# Side-chain substitutions in a minibinder against an Oryzihumus UspA family protein

The binder covers a target surface made up of a hydrophobic helix face, an exposed strand edge, a second helix and nearby arginine-bearing loops. The target is a nucleotide-binding universal stress protein of the UspA family from Oryzihumus, and the binder has 72 residues. All structures and binding outcomes here are computed rather than measured.

Target sequence: MERHQIVVGIEETPSSAAALRWAARFARLTGQTLRVVHTWTLPSGGMPTAPDPYLVTAITDARARATRFVEDSLGAEETSVRWVLDVDEGRPGPVLARRSEDASLLVVGTGEHTGVRRLLEGSVSHYCLSHATCPVVAVPAPRAAKDDAPAVAAG

Starting binder sequence: MDDEEIKELYRFLKEAYDNEDAEEDYTKFEVIEFDGEIILIVTDDFDEALEIAERNDYILVKVNKNTFLIFR

Co-folded model of the target and the binder:
Amino acid sequence: MERHQIVVGIEETPSSAAALRWAARFARLTGQTLRVVHTWTLPSGGMPTAPDPYLVTAITDARARATRFVEDSLGAEETSVRWVLDVDEGRPGPVLARRSEDASLLVVGTGEHTGVRRLLEGSVSHYCLSHATCPVVAVPAPRAAKDDAPAVAAG
Amino acid sequence: MDDEEIKELYRFLKEAYDNEDAEEDYTKFEVIEFDGEIILIVTDDFDEALEIAERNDYILVKVNKNTFLIFR
């Protein structure tokens, strides 16, 4: 089985944006397709027994937000890489490990710098590093950018 | 990381992955510098790799069970 895709997991976080940009550049330079995987969970914790109009809306909204996140994160480079988006239900670690079984590389963000070990057991990145069957790249958030946490909140 | 470093990483990943396991039973730790700056750390110890990557906010690459690369 040929491995021609790079899988990147995203959450709407700075480390996911960094991971996405790193993965996109890697994919472009190696001639591979970038498969972006966004995971989500049902609000009720389980699938309804019948189709639910709000479920269709939730999936559509999740895809739209993930698409916007990818476009915003890649900016002008978005058109220089072939990418596709998967929106999967489930826990991020297991979903990403499974999606990467046929991939040449799995790329994940390590989460935000909090003073707590970001790579410890229970994290998505630790799960992927432990369980994925292809090489794994864990990308930290940029150190200079805390654009989602305004510095003036203490004032 | 520049384009040539990414291409070298790709070549390395393909070789290491295709050779599935290291037949040498080394515990090794290497630091590679260029112009006085650390550009690559190599280790076969997962816990060590995690600590180095987390402490320095470096990128961590698991190549296979016994090879971890850590770099800025």

Each variant is made from, and compared with, the best design so far. Substitutions are always in the binder and are carried forward only where stated.

## 1. F46W and Y58R

Consider F46W with Y58R, a pair predicted to worsen binding. In binder helix 2, F46 rests against target H126 and L129, and tryptophan also reaches S130. Loop position 58 only grazes the target with either side chain. Binder L50 shifts from target L119 to L129, so the larger ring may disturb neighbouring packing, although its effect is not isolated.

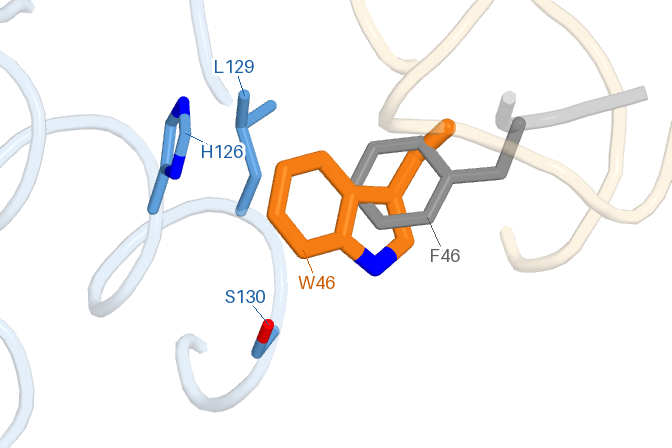
F46W beside target H126, L129 and S130, with the old side chain in gray, the new one in orange and target residues in blue. Each close-up shows one of several predicted models, with close polar atoms joined by dashes; the description keeps to bonds found in a majority of the models.

## 2. L60V and K62E

The predicted result of L60V with K62E is much poorer binding. Both positions lie in binder strand 3 and keep their backbone pairing with target A138 and V136. However, both stop packing against target L129, and glutamate cannot replace lysine's hydrogen bond to the L129 backbone. Strand pairing alone appears insufficient.

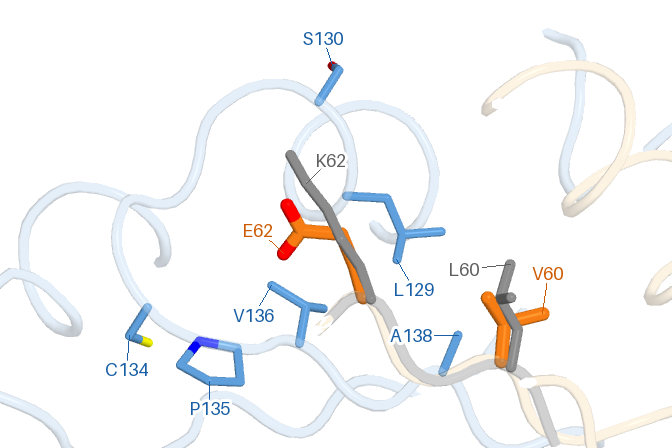
L60V and K62E with target L129, V136 and A138.

## 3. D57S and K62Y

Bearing D57S and K62Y, the binder is predicted to bind far less strongly. Serine at loop position 57 gives up the aspartate's salt bridges to target R118 and R143. Tyrosine at 62 packs against target V136 but loses the lysine's packing and hydrogen bond at target L129. Either loss could contribute.

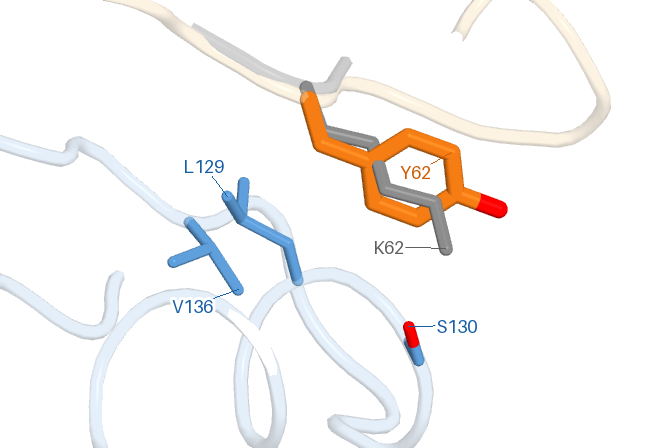
K62Y with target L129, S130 and V136.

## 4. E54I and F71L

Were the binder to take on E54I and F71L, the expected result would be weaker binding. In binder helix 2, E54 hydrogen-bonds to the backbone of target R117 and R118. Isoleucine instead packs against target L119, and binder D57 loses its salt bridge to target R118. Position 71, in strand 4, makes no lasting contact before or after, which points to the lost polar contacts as the likelier cause.

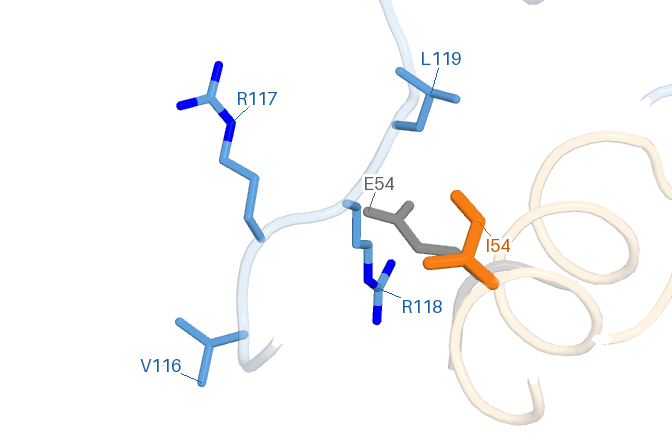
E54I with target R117, R118 and L119.

## 5. I6L and Y58W

Predicted binding strength for the I6L and Y58W variant is higher than for the best design so far. In binder helix 1, leucine keeps isoleucine's contacts with target R25, F26 and L29 and adds W22. At loop position 58, tyrosine only brushes target A138 and P140, whereas tryptophan lies against P150. Binder I59 also meets target W22, and the binder N56 backbone bonds to target R143. Broader nonpolar packing plausibly helps, though neither substitution can be credited alone. Both are carried forward.

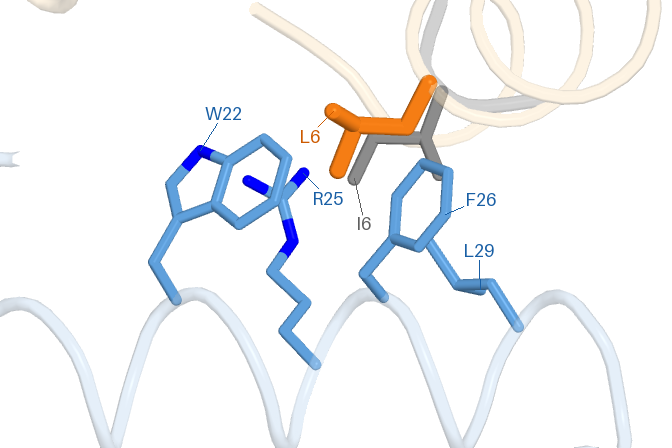
I6L with target W22, R25, F26 and L29.

## 6. D3E and F71W

The binder bearing D3E and F71W is predicted to engage the target about as tightly as the best design so far. At the start of helix 1, glutamate keeps the contact with target L29 but loses the salt bridge to R25, suggesting that this bridge is dispensable. Binder F71 skims target W22, while tryptophan there finds no steady partner.

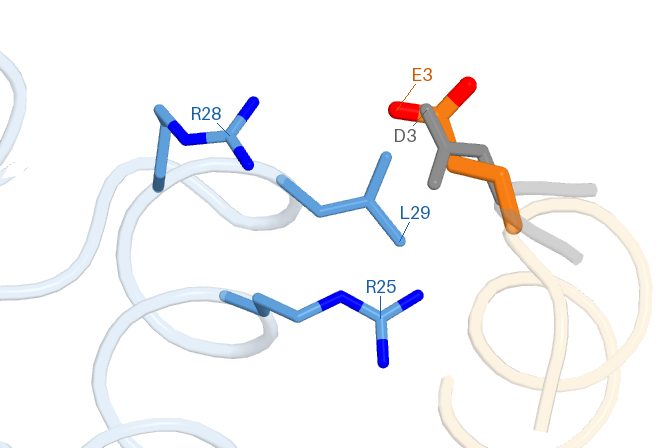
D3E with target R25, R28 and L29.

## 7. F29G and D57G

Consider F29G with D57G, which weakens modelled binding. Binder F29, in strand 1, loses its contact with target A154, and position 57 loses its salt bridges to target R118 and R143. As in variant 3, removing this aspartate accompanies a decline, although the glycines may also loosen the binder's fold.

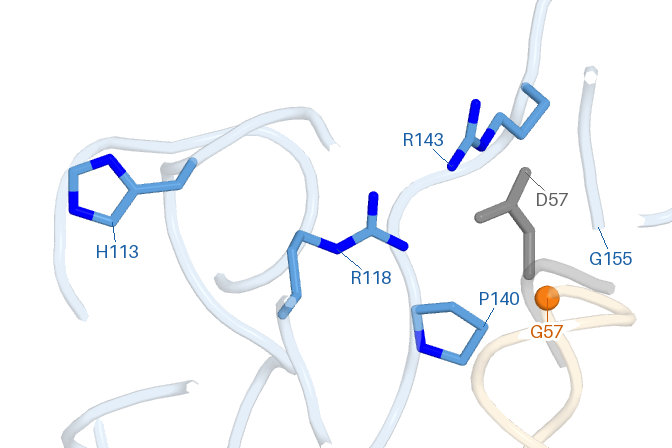
D57G with target R118, P140 and R143.

## 8. V31T and F46Y

For V31T with F46Y, the computed outcome is poorer binding. Binder V31, in strand 1, has only a glancing contact with target V152 to lose. Tyrosine at 46 gives up phenylalanine's packing against target H126 and scarcely reaches L129. Together with variant 1, this suggests a site that accommodates larger, more polar rings poorly.

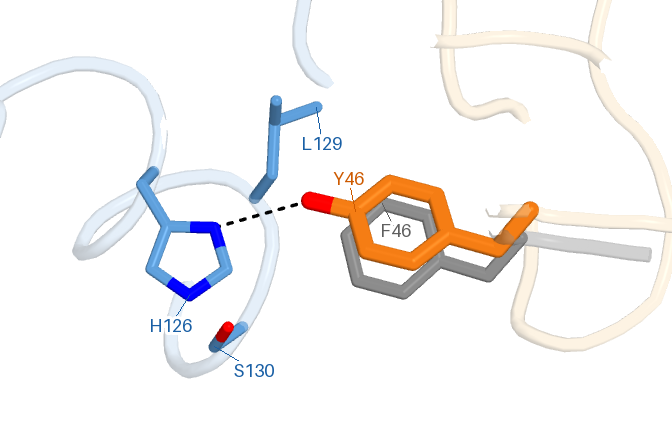
F46Y with target H126, L129 and S130.

## 9. L60E and R72Q

With L60E and R72Q, the binder is expected to bind far less strongly. Beforehand, binder L60 packs against target L129 and pairs with A138, while the binder's terminal R72 bonds to the backbone of target D148. The variant cannot be placed reliably on the target, so its contacts are unknown. A charge at the nonpolar site of L60 is a plausible cause.

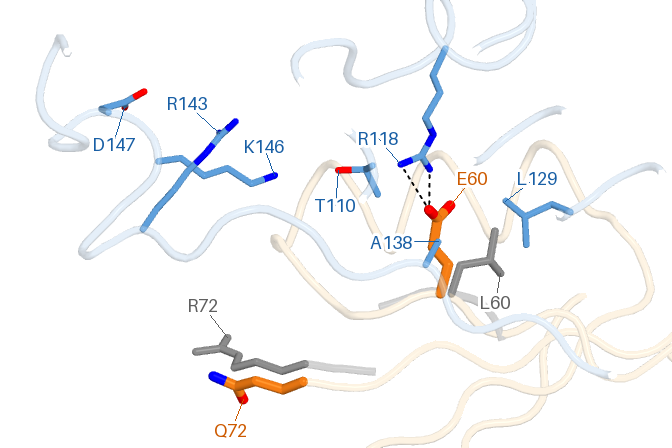
L60E and R72Q with target L129, A138, K146 and D147.

## 10. L9N and K62R

Were the binder to adopt L9N and K62R, predicted binding would fall. Asparagine in helix 1 loses leucine's packing against target W22 and F26, and binder L6 and L13 lose contact with target F26 and P135, respectively. Arginine at 62 retains lysine's contacts and adds hydrogen bonds to the backbone of target A132 and C134. L9N is therefore the likelier source of the decline.

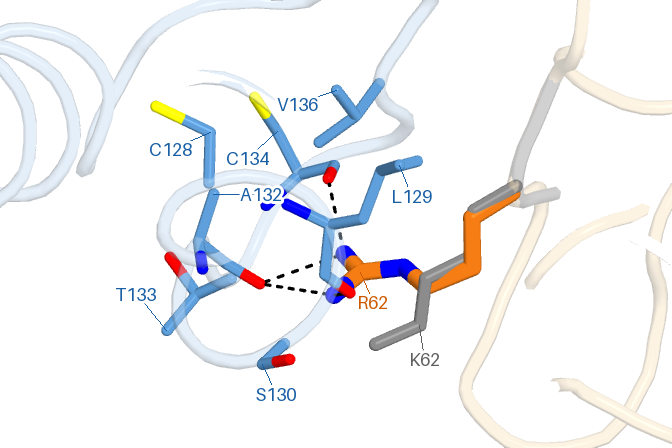
K62R with target L129, A132, C134 and V136.

## 11. L60W and R72H

Computed binding strength for the L60W and R72H variant is far lower than for the best design so far. No dependable bound arrangement emerges, so the former contacts with target L129, A138 and D148 cannot be followed. Tryptophan may be too bulky for position 60, although the accompanying change at 72 leaves this unproven.

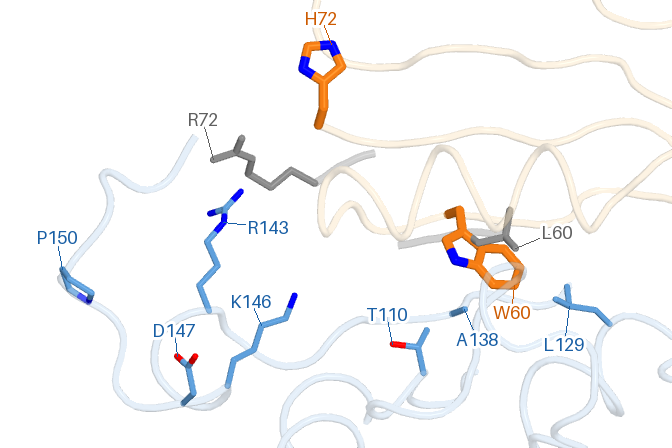
L60W and R72H with target L129, A138, D147 and P150.

## 12. L50M and E54S

The binder bearing L50M and E54S is modelled as binding about as tightly as the best design so far. In helix 2, methionine trades leucine's contact with target L119 for L120 and H126. Serine loses glutamate's salt bridge to target R117 but packs against R118 and bonds to the L119 backbone. Unlike isoleucine in variant 4, it keeps a polar link to this loop, which may explain the tolerance.

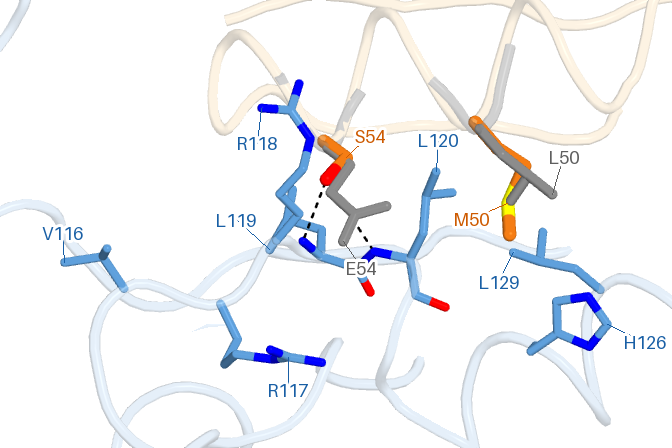
L50M and E54S with target R117, R118, L119, L120 and H126.

## 13. D3N and L9A

Consider D3N with L9A, for which the prediction is weaker binding. Asparagine keeps the contact with target L29 but lacks the salt bridge to R25. Alanine falls short of target W22 and F26, and binder L13 loses target P135. Because variant 6 tolerates loss of the same bridge, the shortened side chain at 9 probably matters more.

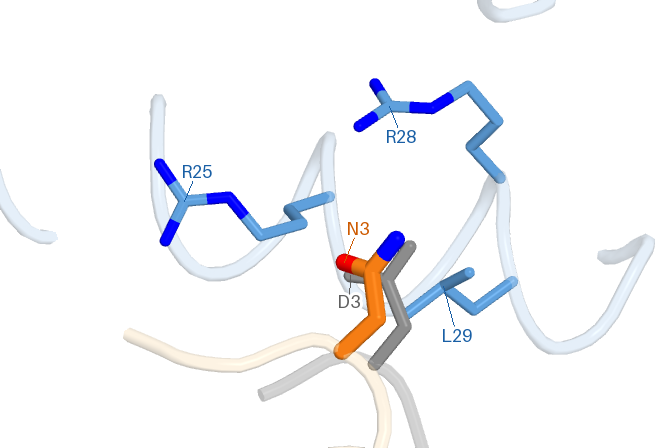
D3N with target R25, R28 and L29.

## 14. D2V and E20Q

The net prediction for D2V with E20Q is essentially unaffected binding. Both lie in binder loops. Position 2 only grazes target R25 with either side chain, and position 20 has no persistent contact, so there appears to be little to gain or lose directly.

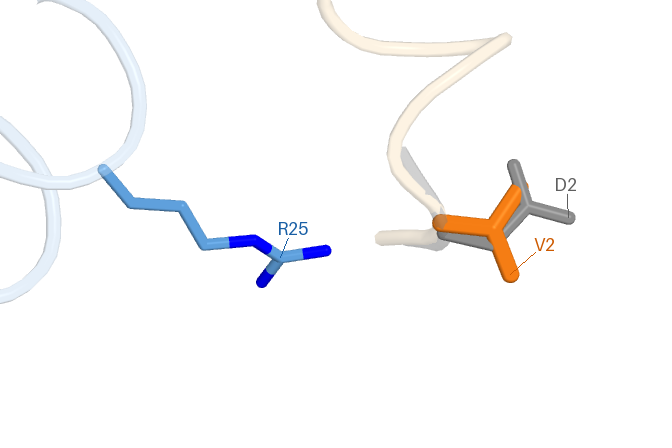
D2V with target R25.

## 15. D3S and K62E

Carrying D3S and K62E, the binder is predicted to bind less strongly. Serine still touches target L29 but forms no salt bridge to R25. Glutamate at 62 keeps its strand pairing and, this time, its packing against target L129, yet again loses the hydrogen bond to that residue's backbone. This is consistent with a preference for a hydrogen-bond donor that can reach the carbonyl.

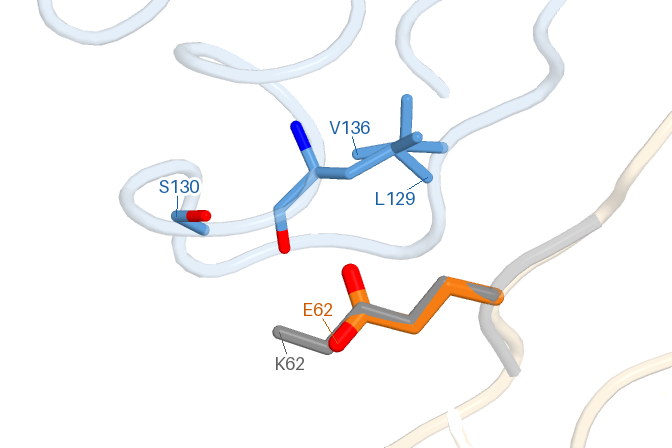
K62E with target L129, S130 and V136.

## 16. L9E and R72W

Were the binder to take on L9E and R72W, a large loss of binding would be expected. Glutamate at 9 abandons target W22 and F26, whose aromatic surface is a poor match for a carboxylate. Tryptophan at 72 exchanges a hydrogen bond to the target D148 backbone for packing against P150, and binder D57 loses its bridge to target R118. The declines in variants 10 and 13 also implicate position 9, without isolating it.

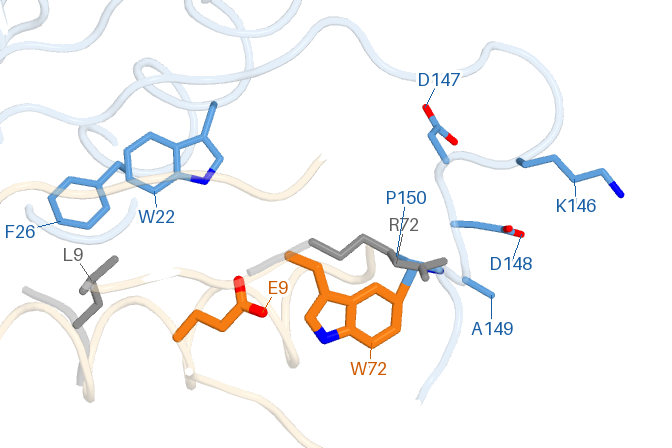
L9E and R72W with target W22, F26, D148 and P150.

## 17. Y17R and D21N

Modelled binding strength for the Y17R and D21N variant exceeds that of the best design so far. In helix 1, tyrosine packs against target P135, whereas arginine donates a hydrogen bond to the backbone of target A103. Loop position 21 has no stable contact in either form. Binder E54 also moves its salt bridge from target R117 to R118. The new bond, this rearrangement or the binder's reduced negative charge could each contribute. Both substitutions are carried forward.

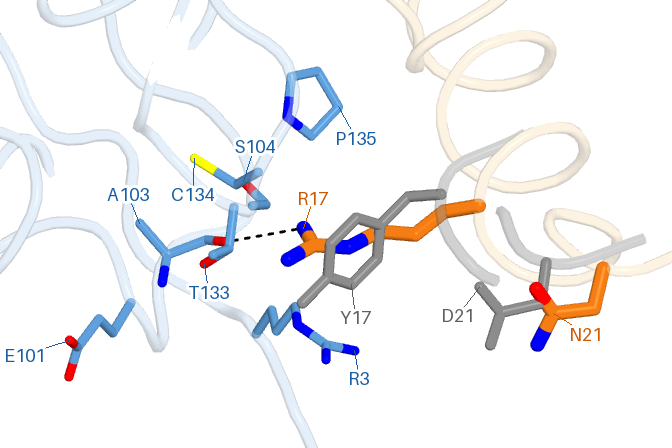
Y17R and D21N with target E101, A103 and P135.

## 18. Y10M and R17S

The binder bearing Y10M and R17S is predicted to engage the target less tightly than the best design so far. Methionine in helix 1 keeps tyrosine's contacts with target F26 and T30 but exchanges Q32 for L29. Serine loses the hydrogen bond to target A103, presumably because it is too short. This fits a useful role for binder R17, although losing the ring at 10 may also count.

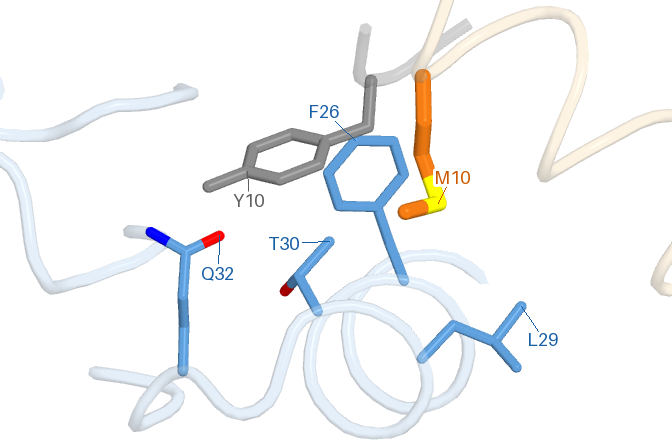
Y10M with target F26, L29, T30 and Q32.

## The final design and what the target favors

The best design overall is variant 17, which carries I6L, Y17R, D21N and Y58W. It is predicted to bind better than the starting design, and its interface is modelled with confidence.

Final binder sequence: MDDEELKELYRFLKEARDNENAEEDYTKFEVIEFDGEIILIVTDDFDEALEIAERNDWILVKVNKNTFLIFR

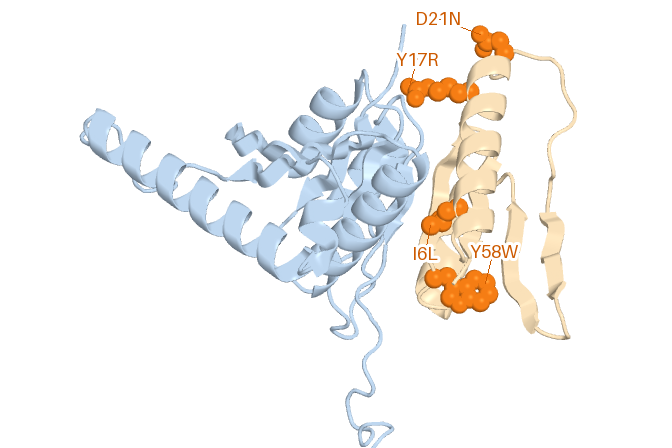
The final complex, with the target in pale blue, the binder in pale orange and side chains that differ from the start as orange spheres.

Because every variant combines substitutions, preferences at single positions are inferences. Along binder helix 1, the predictions favor leucines at 6 and 9 and tyrosine at 10, covering the hydrophobic face around target W22 and F26. Binder L13 covers target P135, and a long hydrogen-bond donor at 17 reaches the backbone of target A103.

In binder strand 3, they favor backbone pairing with target V136 and A138, supported by leucine at 60 and a lysine-like donor at 62, both contacting target L129. Phenylalanine at binder position 46 packs against the same leucine. Near the target's arginine-bearing loops, they favor aspartate at 57 and a polar side chain such as glutamate or serine at 54.

Binder positions 2, 3, 20 and 50 appear more permissive. The predictions argue against small or polar residues at 9, larger rings at 46, isoleucine at 54, removal of the charge at 57, smaller, bulkier or charged replacements at 60, and glutamate or tyrosine at 62.